# Reshaping a minibinder for a DUF2283 domain-containing protein

The starting design is an 89-residue helical minibinder that lays its third helix across strands and loops of its target, a bacterial DUF2283 domain-containing protein.

Target sequence: MKIEYDKEVDALYIRIQEKKVSQTKEVVEGINLDIDKDGKIIGLEIIGAAERYSLKDIFNISTENLVLEKTPSKP

Starting binder: EPEFLKEFRRILKFIEKELQNETNEDRLNFYKRIIQEIIDILDRESAIYLRRFPYDEELRKNFSDTKKMAKRLVRRINRKLEYADLDDQ

Folding the sequences together gives this model.
């Protein structure tokens, strides 16, 4: 997952997939979803991101409740 | 605000709607060229207008907002171009 911020235009982009964008859908004013040909989300664009949110909090990333790959079948 | 700013915002809105489902590289690059020309004109005209009216904060905001709208669309076009050749394989 990649988080990109463009300070010139105050636009935050959160990318989940590295795929070609088939459609861009406006969810509400200033929030857009990029969608692939299969209907899955590629990324989220937030316009006016610094006006809406604290960028420091957005970039303070942690992961919780991760599912580990190999679960023992016989404990 | 100058009338050409309203016209530029109308053009940018039209391009924004066209981009919703546009995936053709030649058309994306054509729109990008139009938007870049608008940005160049905005830079030139804002320098002239804001020197003549240095304390008009509404005018300054109108130029800035129009340019931001244009730059956001260029970024959106660039994201559409990033992986265009991956689907051709």
């Amino acid at each position: 997952m990649k988080i990109e911020y463009d300070k010139e235009v105050d636009a935050l982009y959160i990318r989940i997939q590295e795929k070609k964008v088939s459609q861009t859908k406006e969810v509400v004013e200033g929030i857009n979803l990029d969608i692939d040909k299969d209907g899955k989300i590629i990324g989220l664009e937030i316009i006016g991101a610094a006006e809406r949110y604290s960028l420091k909090d957005i970039f303070n990333i942690s992961t919780e409740n991760l599912v580990l790959e190999k679960t023992p079948s016989k404990p | 605000e100058p009338e050409f700013l309203k016209e530029f915002r109308r053009i940018l809105k039209f391009i924004e709607k066209e981009l919703q489902n546009e995936t053709n590289e030649d058309r994306l690059n054509f729109y990008k060229r139009i938007i870049q020309e608008i940005i160049d004109i905005l830079d030139r005209e804002s320098a002239i207008y804001l020197r003549r009216f240095p304390y008009d904060e509404e005018l300054r905001k109108n130029f800035s907002d129009t340019k931001k709208m244009a730059k956001r669309l260029v970024r959106r076009i660039n994201r559409k171009l990033e992986y265009a050749d991956l689907d051709d394989q």

Helix 3 meets acidic groups with basic ones: binder K71 pairs with target E8, R75 with D6, R76 with E45, and R79 with D34 and E45. Beyond it, binder Y83 rests on the target's E18 to K20 loop, while Q20 in helix 1 hydrogen-bonds backbone to backbone with target T24. Every structure and effect on binding here comes from computation, with nothing measured experimentally.

## Round 1: N21->T

What does N21->T do in helix 1? Predicted affinity is about the same, so the starting design remains the current lead. Either side chain only grazes target S22 and Q23.

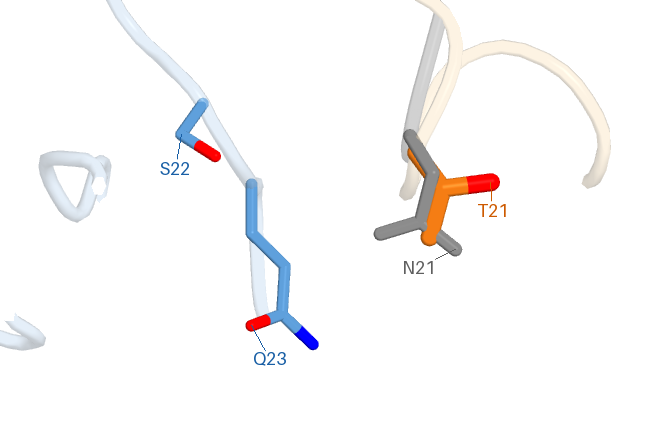
N21->T beside target S22 and Q23, with the old side chain gray, the new one orange and target residues blue. These views use one predicted model apiece and draw its polar contacts as dashes; the discussion ignores those that don't recur across predictions.

## Round 2: R75->F/R79->M

What happens when R75->F/R79->M trades charge for hydrophobicity on helix 3? Predicted affinity is higher, and both mutations are kept. Salt bridges to target D6, D34 and E45 go, but binder F75 lies against D6, A11, L12 and Y13. Binder M79 covers target E4 and Y13 and makes a backbone hydrogen bond to R15.

Nearby, binder E82 gains a salt bridge to target K2, and binder Y83 loses its hydrogen bond to E18. Burying the strand surface probably outweighs the lost polar bonds, though neither mutation can be credited alone.

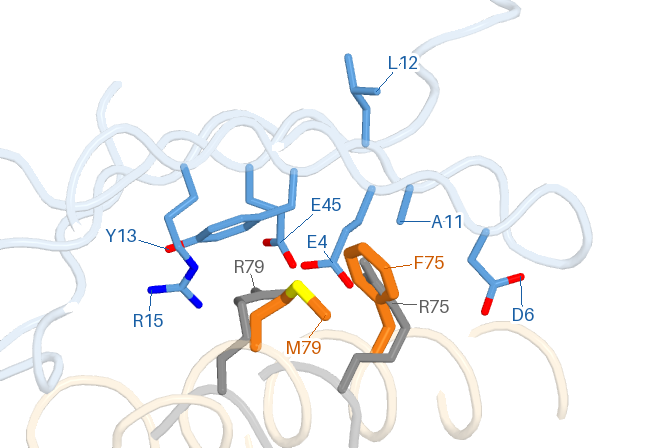
R75->F/R79->M with target E4, D6, A11, L12, Y13, R15 and E45.

## Round 3: R72->I

How does R72->I fare, one turn back along the helix? It raises predicted affinity and joins the current lead. Isoleucine gives up a hydrogen bond to the backbone of target V9 but still touches V9 and I47, a nonpolar pair that plausibly prefers an uncharged neighbor.

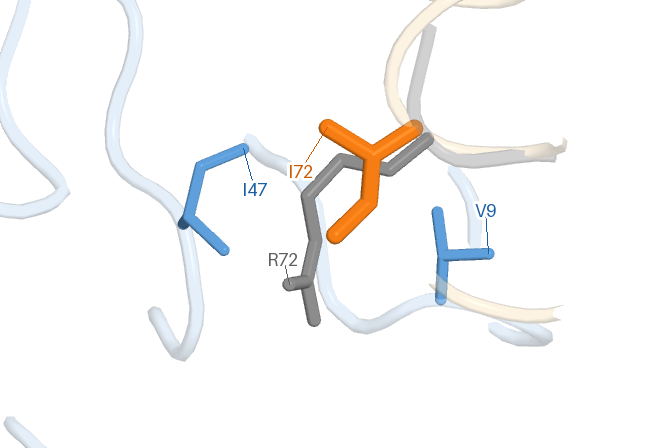
R72->I against target V9 and I47.

## Round 4: L19->N/T23->Q

What about L19->N/T23->Q, in helix 1 and the following loop? Predicted affinity is lower, so the pair is dropped. Binder N19 loses leucine's faint touch on target T24, and Q23 stays on target S22 but loses a backbone hydrogen bond to K20. Binder K80 also loses its hydrogen bond to T24. Either mutation could be responsible.

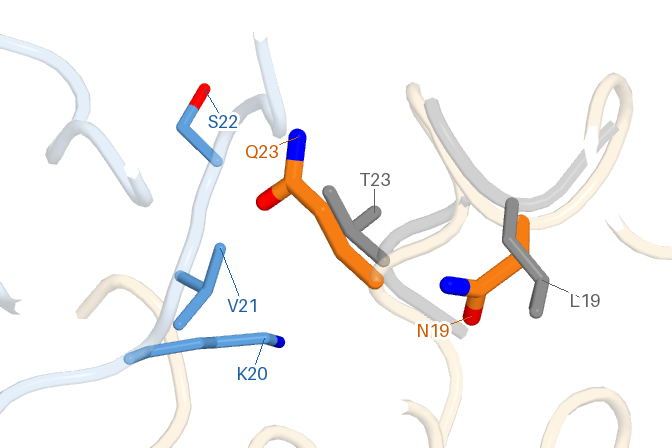
L19->N/T23->Q with target K20, V21 and S22.

## Round 5: Q20->R

Does the added charge of Q20->R matter? Predicted affinity hardly moves, and Q20 stays. Arginine keeps the backbone bond to target T24 and adds a salt bridge to E26, which may barely repay the cost of displacing water.

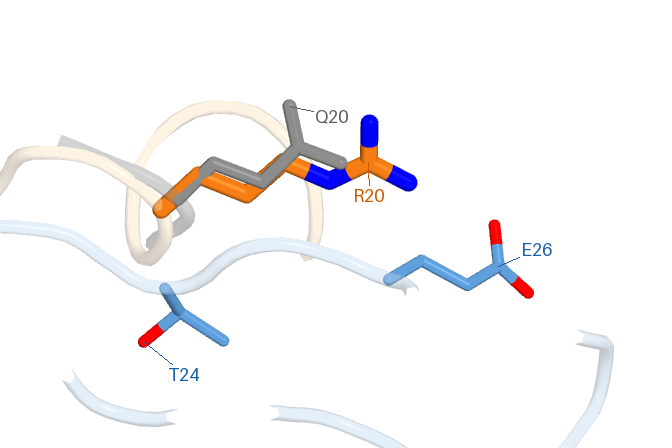
Q20->R near target T24 and E26.

## Round 6: Y83->K

What follows from Y83->K, in the loop after helix 3? The result is lower predicted affinity, so tyrosine is retained. Lysine forms a salt bridge with target E18 and touches K19, but leaves R15. The broad ring seems worth more than the charge pair.

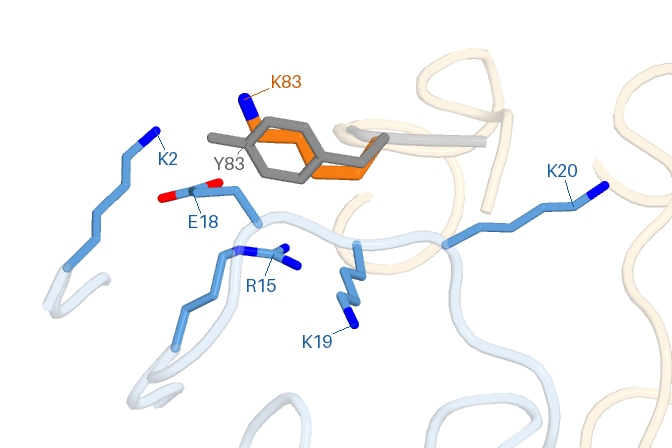
Y83->K among target K2, R15, E18, K19 and K20.

## Round 7: K80->V

How does helix 3 take K80->V? Predicted affinity is far lower, and the mutation is discarded. Lysine lies against target V21 and hydrogen-bonds to T24. Short, nonpolar valine cannot supply that bond, a possible explanation, although the variant cannot be reliably placed on the target.

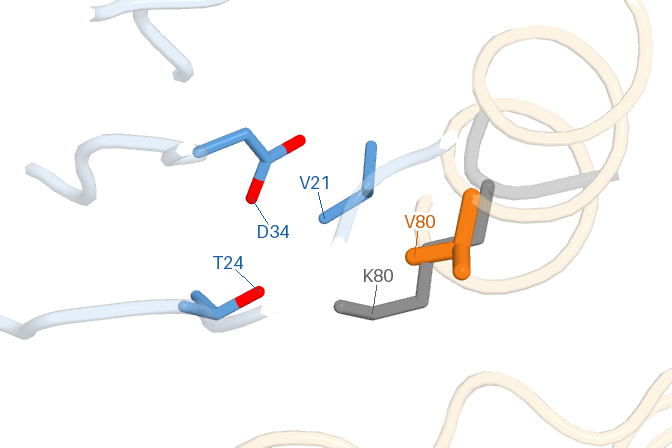
K80->V laid onto the earlier design's pose, with target V21, T24 and D34.

## Round 8: N21->T/F75->R

What if N21->T/F75->R revisits threonine and restores an original arginine? Predicted affinity falls steeply, and the current lead stands. No trustworthy bound arrangement emerges. Since N21->T alone is neutral in the starting design, suspicion falls on losing the ring over target D6, A11, L12 and Y13.

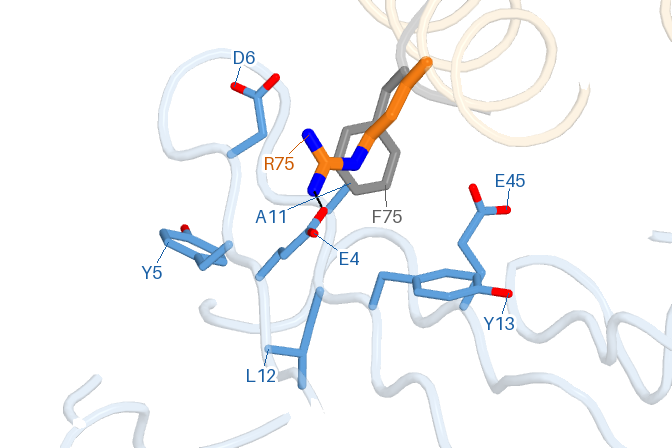
F75->R with target residues including D6, A11, L12 and Y13.

## Round 9: F30->Y

What does a hydroxyl on helix 2, through F30->Y, change? Predicted affinity is higher, and Y30 is carried forward. Neither ring makes lasting contact with the target, so the contacts do not explain the gain.

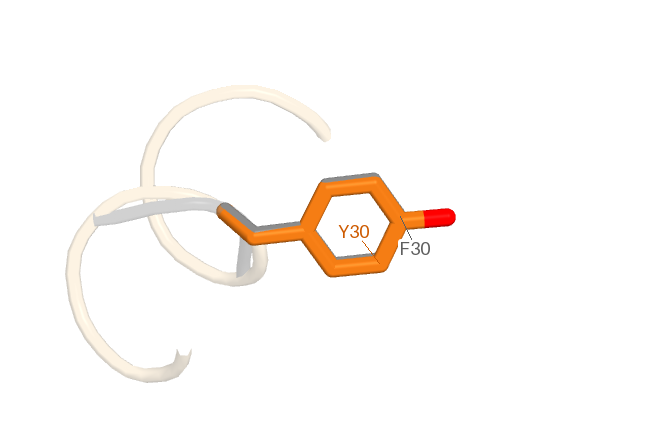
F30->Y, with no target residue close enough to draw.

## Round 10: F75->Y/Y83->Q

How does the interface respond to F75->Y/Y83->Q? With much lower predicted affinity, so neither mutation is kept. The binder's placement becomes uncertain. A hydroxyl may fit poorly where binder F75 meets target A11 and L12, or glutamine may fail to cover target R15, E18 and K19.

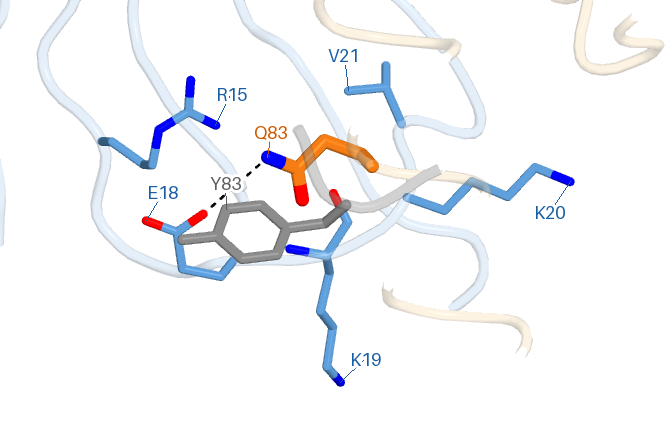
Y83->Q with target R15, E18, K19, K20 and V21.

## Round 11: R52->A

What comes of trimming helix 2 with R52->A? Predicted affinity is essentially unchanged, and R52 remains. Neither residue steadily engages the target, and a lost contact between binder D87 and target K20 appears to matter little.

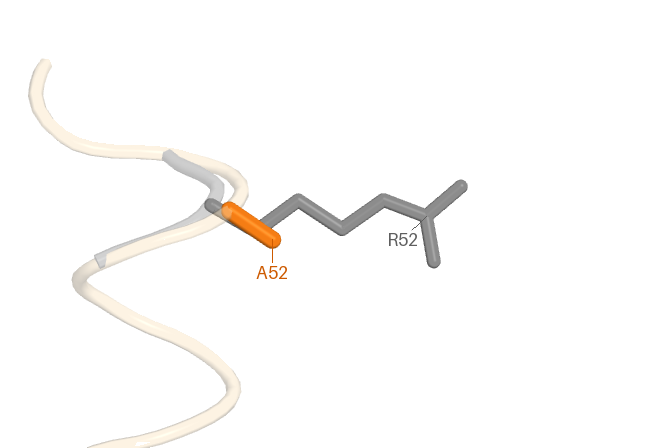
R52->A, with no target residue within drawing range.

## Round 12: N21->D/Y83->F

Where does N21->D/Y83->F take the design? To lower predicted affinity, and the pair is set aside. Binder F83 touches target R15, E18 and K19 just as tyrosine does, while binder D21 only brushes S22. The contacts do not reveal whether the new charge or the missing hydroxyl is responsible.

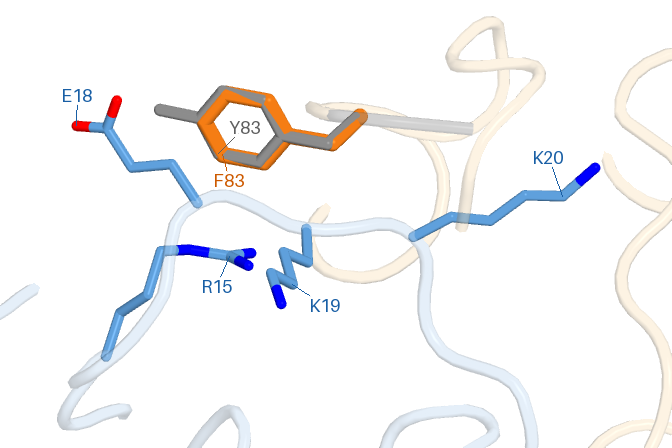
Y83->F beside target R15, E18, K19 and K20.

## Round 13: Y49->R/E82->P

What is the effect of Y49->R/E82->P, in helix 2 and just past helix 3? Predicted affinity rises, making this the current lead. Position 49 has no sustained target contact either way. Proline gives up salt bridges to target K2 and R15, but removes a negative charge close to target E4. Less repulsion or a stiffer loop might help, though the two mutations cannot be separated.

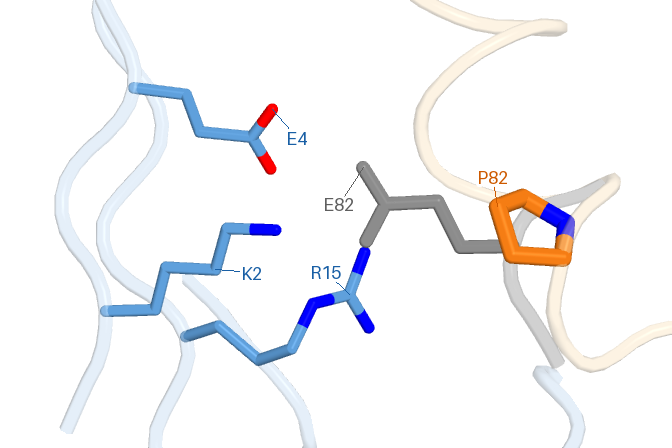
E82->P with target K2, E4 and R15.

## Round 14: M79->Y/Y83->Q

What if M79->Y/Y83->Q adds one ring and removes another? Predicted affinity drops sharply, so both are rejected. The complex cannot be modelled with confidence. Tyrosine may be too bulky for methionine's place on target E4 and Y13, and glutamine again replaces the ring covering R15, E18 and K19.

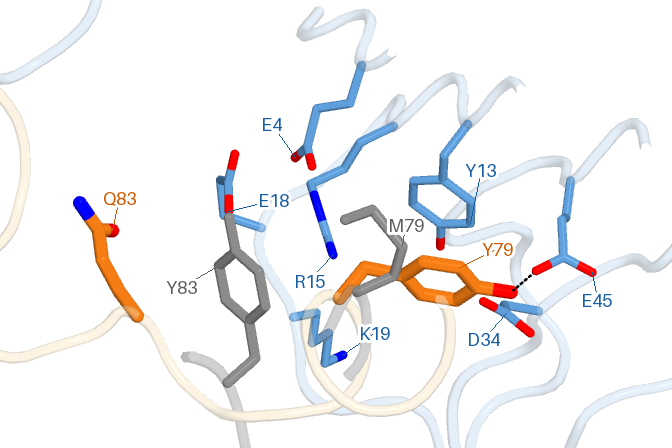
M79->Y/Y83->Q with target residues including E4, Y13, R15, E18 and K19.

## Round 15: Q20->E

How does a negative charge, from Q20->E, play out? Predicted affinity holds level, and the current lead is unchanged. The bond to target T24 persists. It uses only backbone atoms, which probably explains why glutamine, arginine and glutamate serve alike.

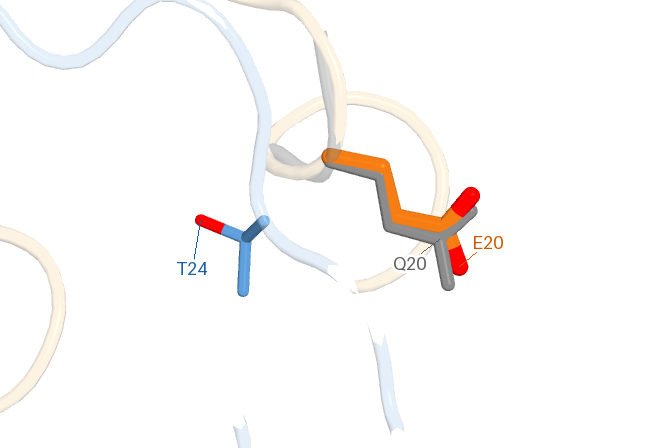
Q20->E next to target T24.

## Round 16: I72->L/M79->F

What do the hydrophobic exchanges I72->L/M79->F bring? Far lower predicted affinity, and neither is adopted. With no dependable pose, we can only infer that shape matters: leucine branches differently from the isoleucine on target V9 and I47, and phenylalanine is stiffer than the methionine on E4 and Y13.

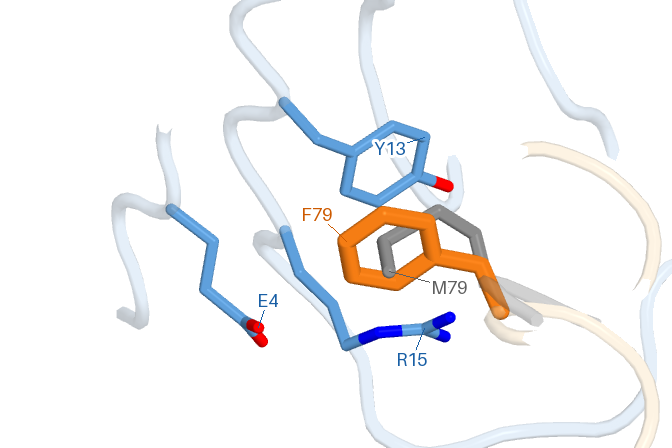
M79->F with target E4, Y13 and R15.

## Round 17: L19->Q

What does L19->Q do by itself? It leaves predicted affinity much lower, so leucine stays. A marginal contact with target T24 disappears, as does the salt bridge from binder K80 to target D34, although binder Q20 and T23 gain contacts. Both variants with a polar residue at 19 disturb K80, suggesting that leucine helps position the binder's helices.

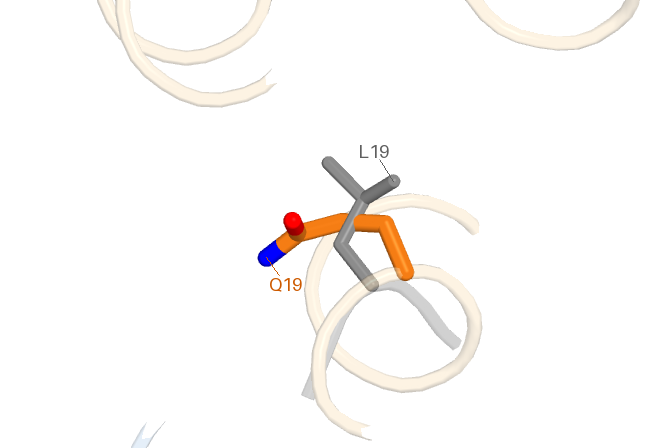
L19->Q, with no target residue near enough to show.

## Round 18: N21->Y/K68->F

How do the added rings of N21->Y/K68->F perform? Predicted affinity is lower by a wide margin, and the pair is left behind. Binder Y21 lies against target Q23 and hydrogen-bonds to it, while F68 touches target V9 as lysine does. These contacts leave the loss unexplained.

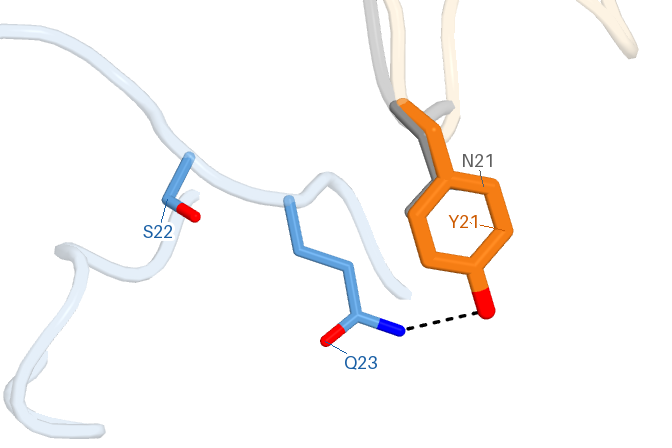
N21->Y beside target S22 and Q23.

## Round 19: K71->R

Does exchanging basic side chains with K71->R make a difference? Predicted affinity stays about where it is, and K71 is kept. Both residues form a salt bridge with target E8 and touch V9, so they appear to do the same job.

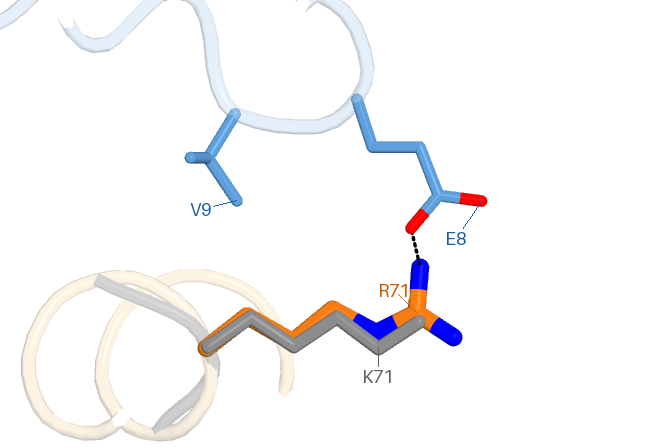
K71->R with target E8 and V9.

## What this target wants from a binder

The best design comes from round 13 and carries F30->Y/Y49->R/R72->I/R75->F/R79->M/E82->P. Its predicted affinity is far higher than the starting design's, and its interface is modelled with confidence.

Best design: EPEFLKEFRRILKFIEKELQNETNEDRLNYYKRIIQEIIDILDRESAIRLRRFPYDEELRKNFSDTKKMAKILVFRINMKLPYADLDDQ

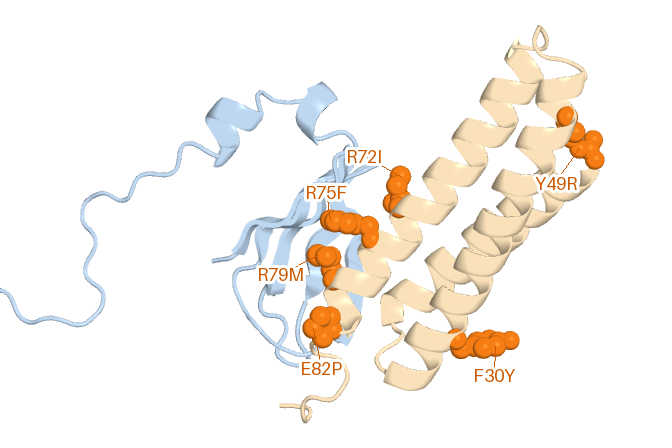
The whole complex, with the target pale blue, the binder pale orange and side chains that differ from the start as orange spheres.

The predictions favor a nonpolar stripe along helix 3: isoleucine at 72 on target V9 and I47, phenylalanine at 75 over D6 and A11 to Y13, and flexible methionine at 79 on E4 and Y13. Basic residues border it, with binder K71 reaching target E8, R76 reaching E45, and K80 reaching D34 and T24.

Beyond the helix, they favor tyrosine at 83 against target R15, E18 and K19, and leucine at 19, probably as internal support. Binder position 20 bonds through its backbone and tolerates either charge. Y30 and the R49/P82 pair bring predicted gains without steadily touching the target.

The predictions argue against a polar residue at 19, valine at 80 and lysine at 83. Less directly, because these come in paired mutations, they also discourage a charge or hydroxyl at 75 and a ring at 79. On this surface, a well-fitted side chain appears to count for more than an extra salt bridge.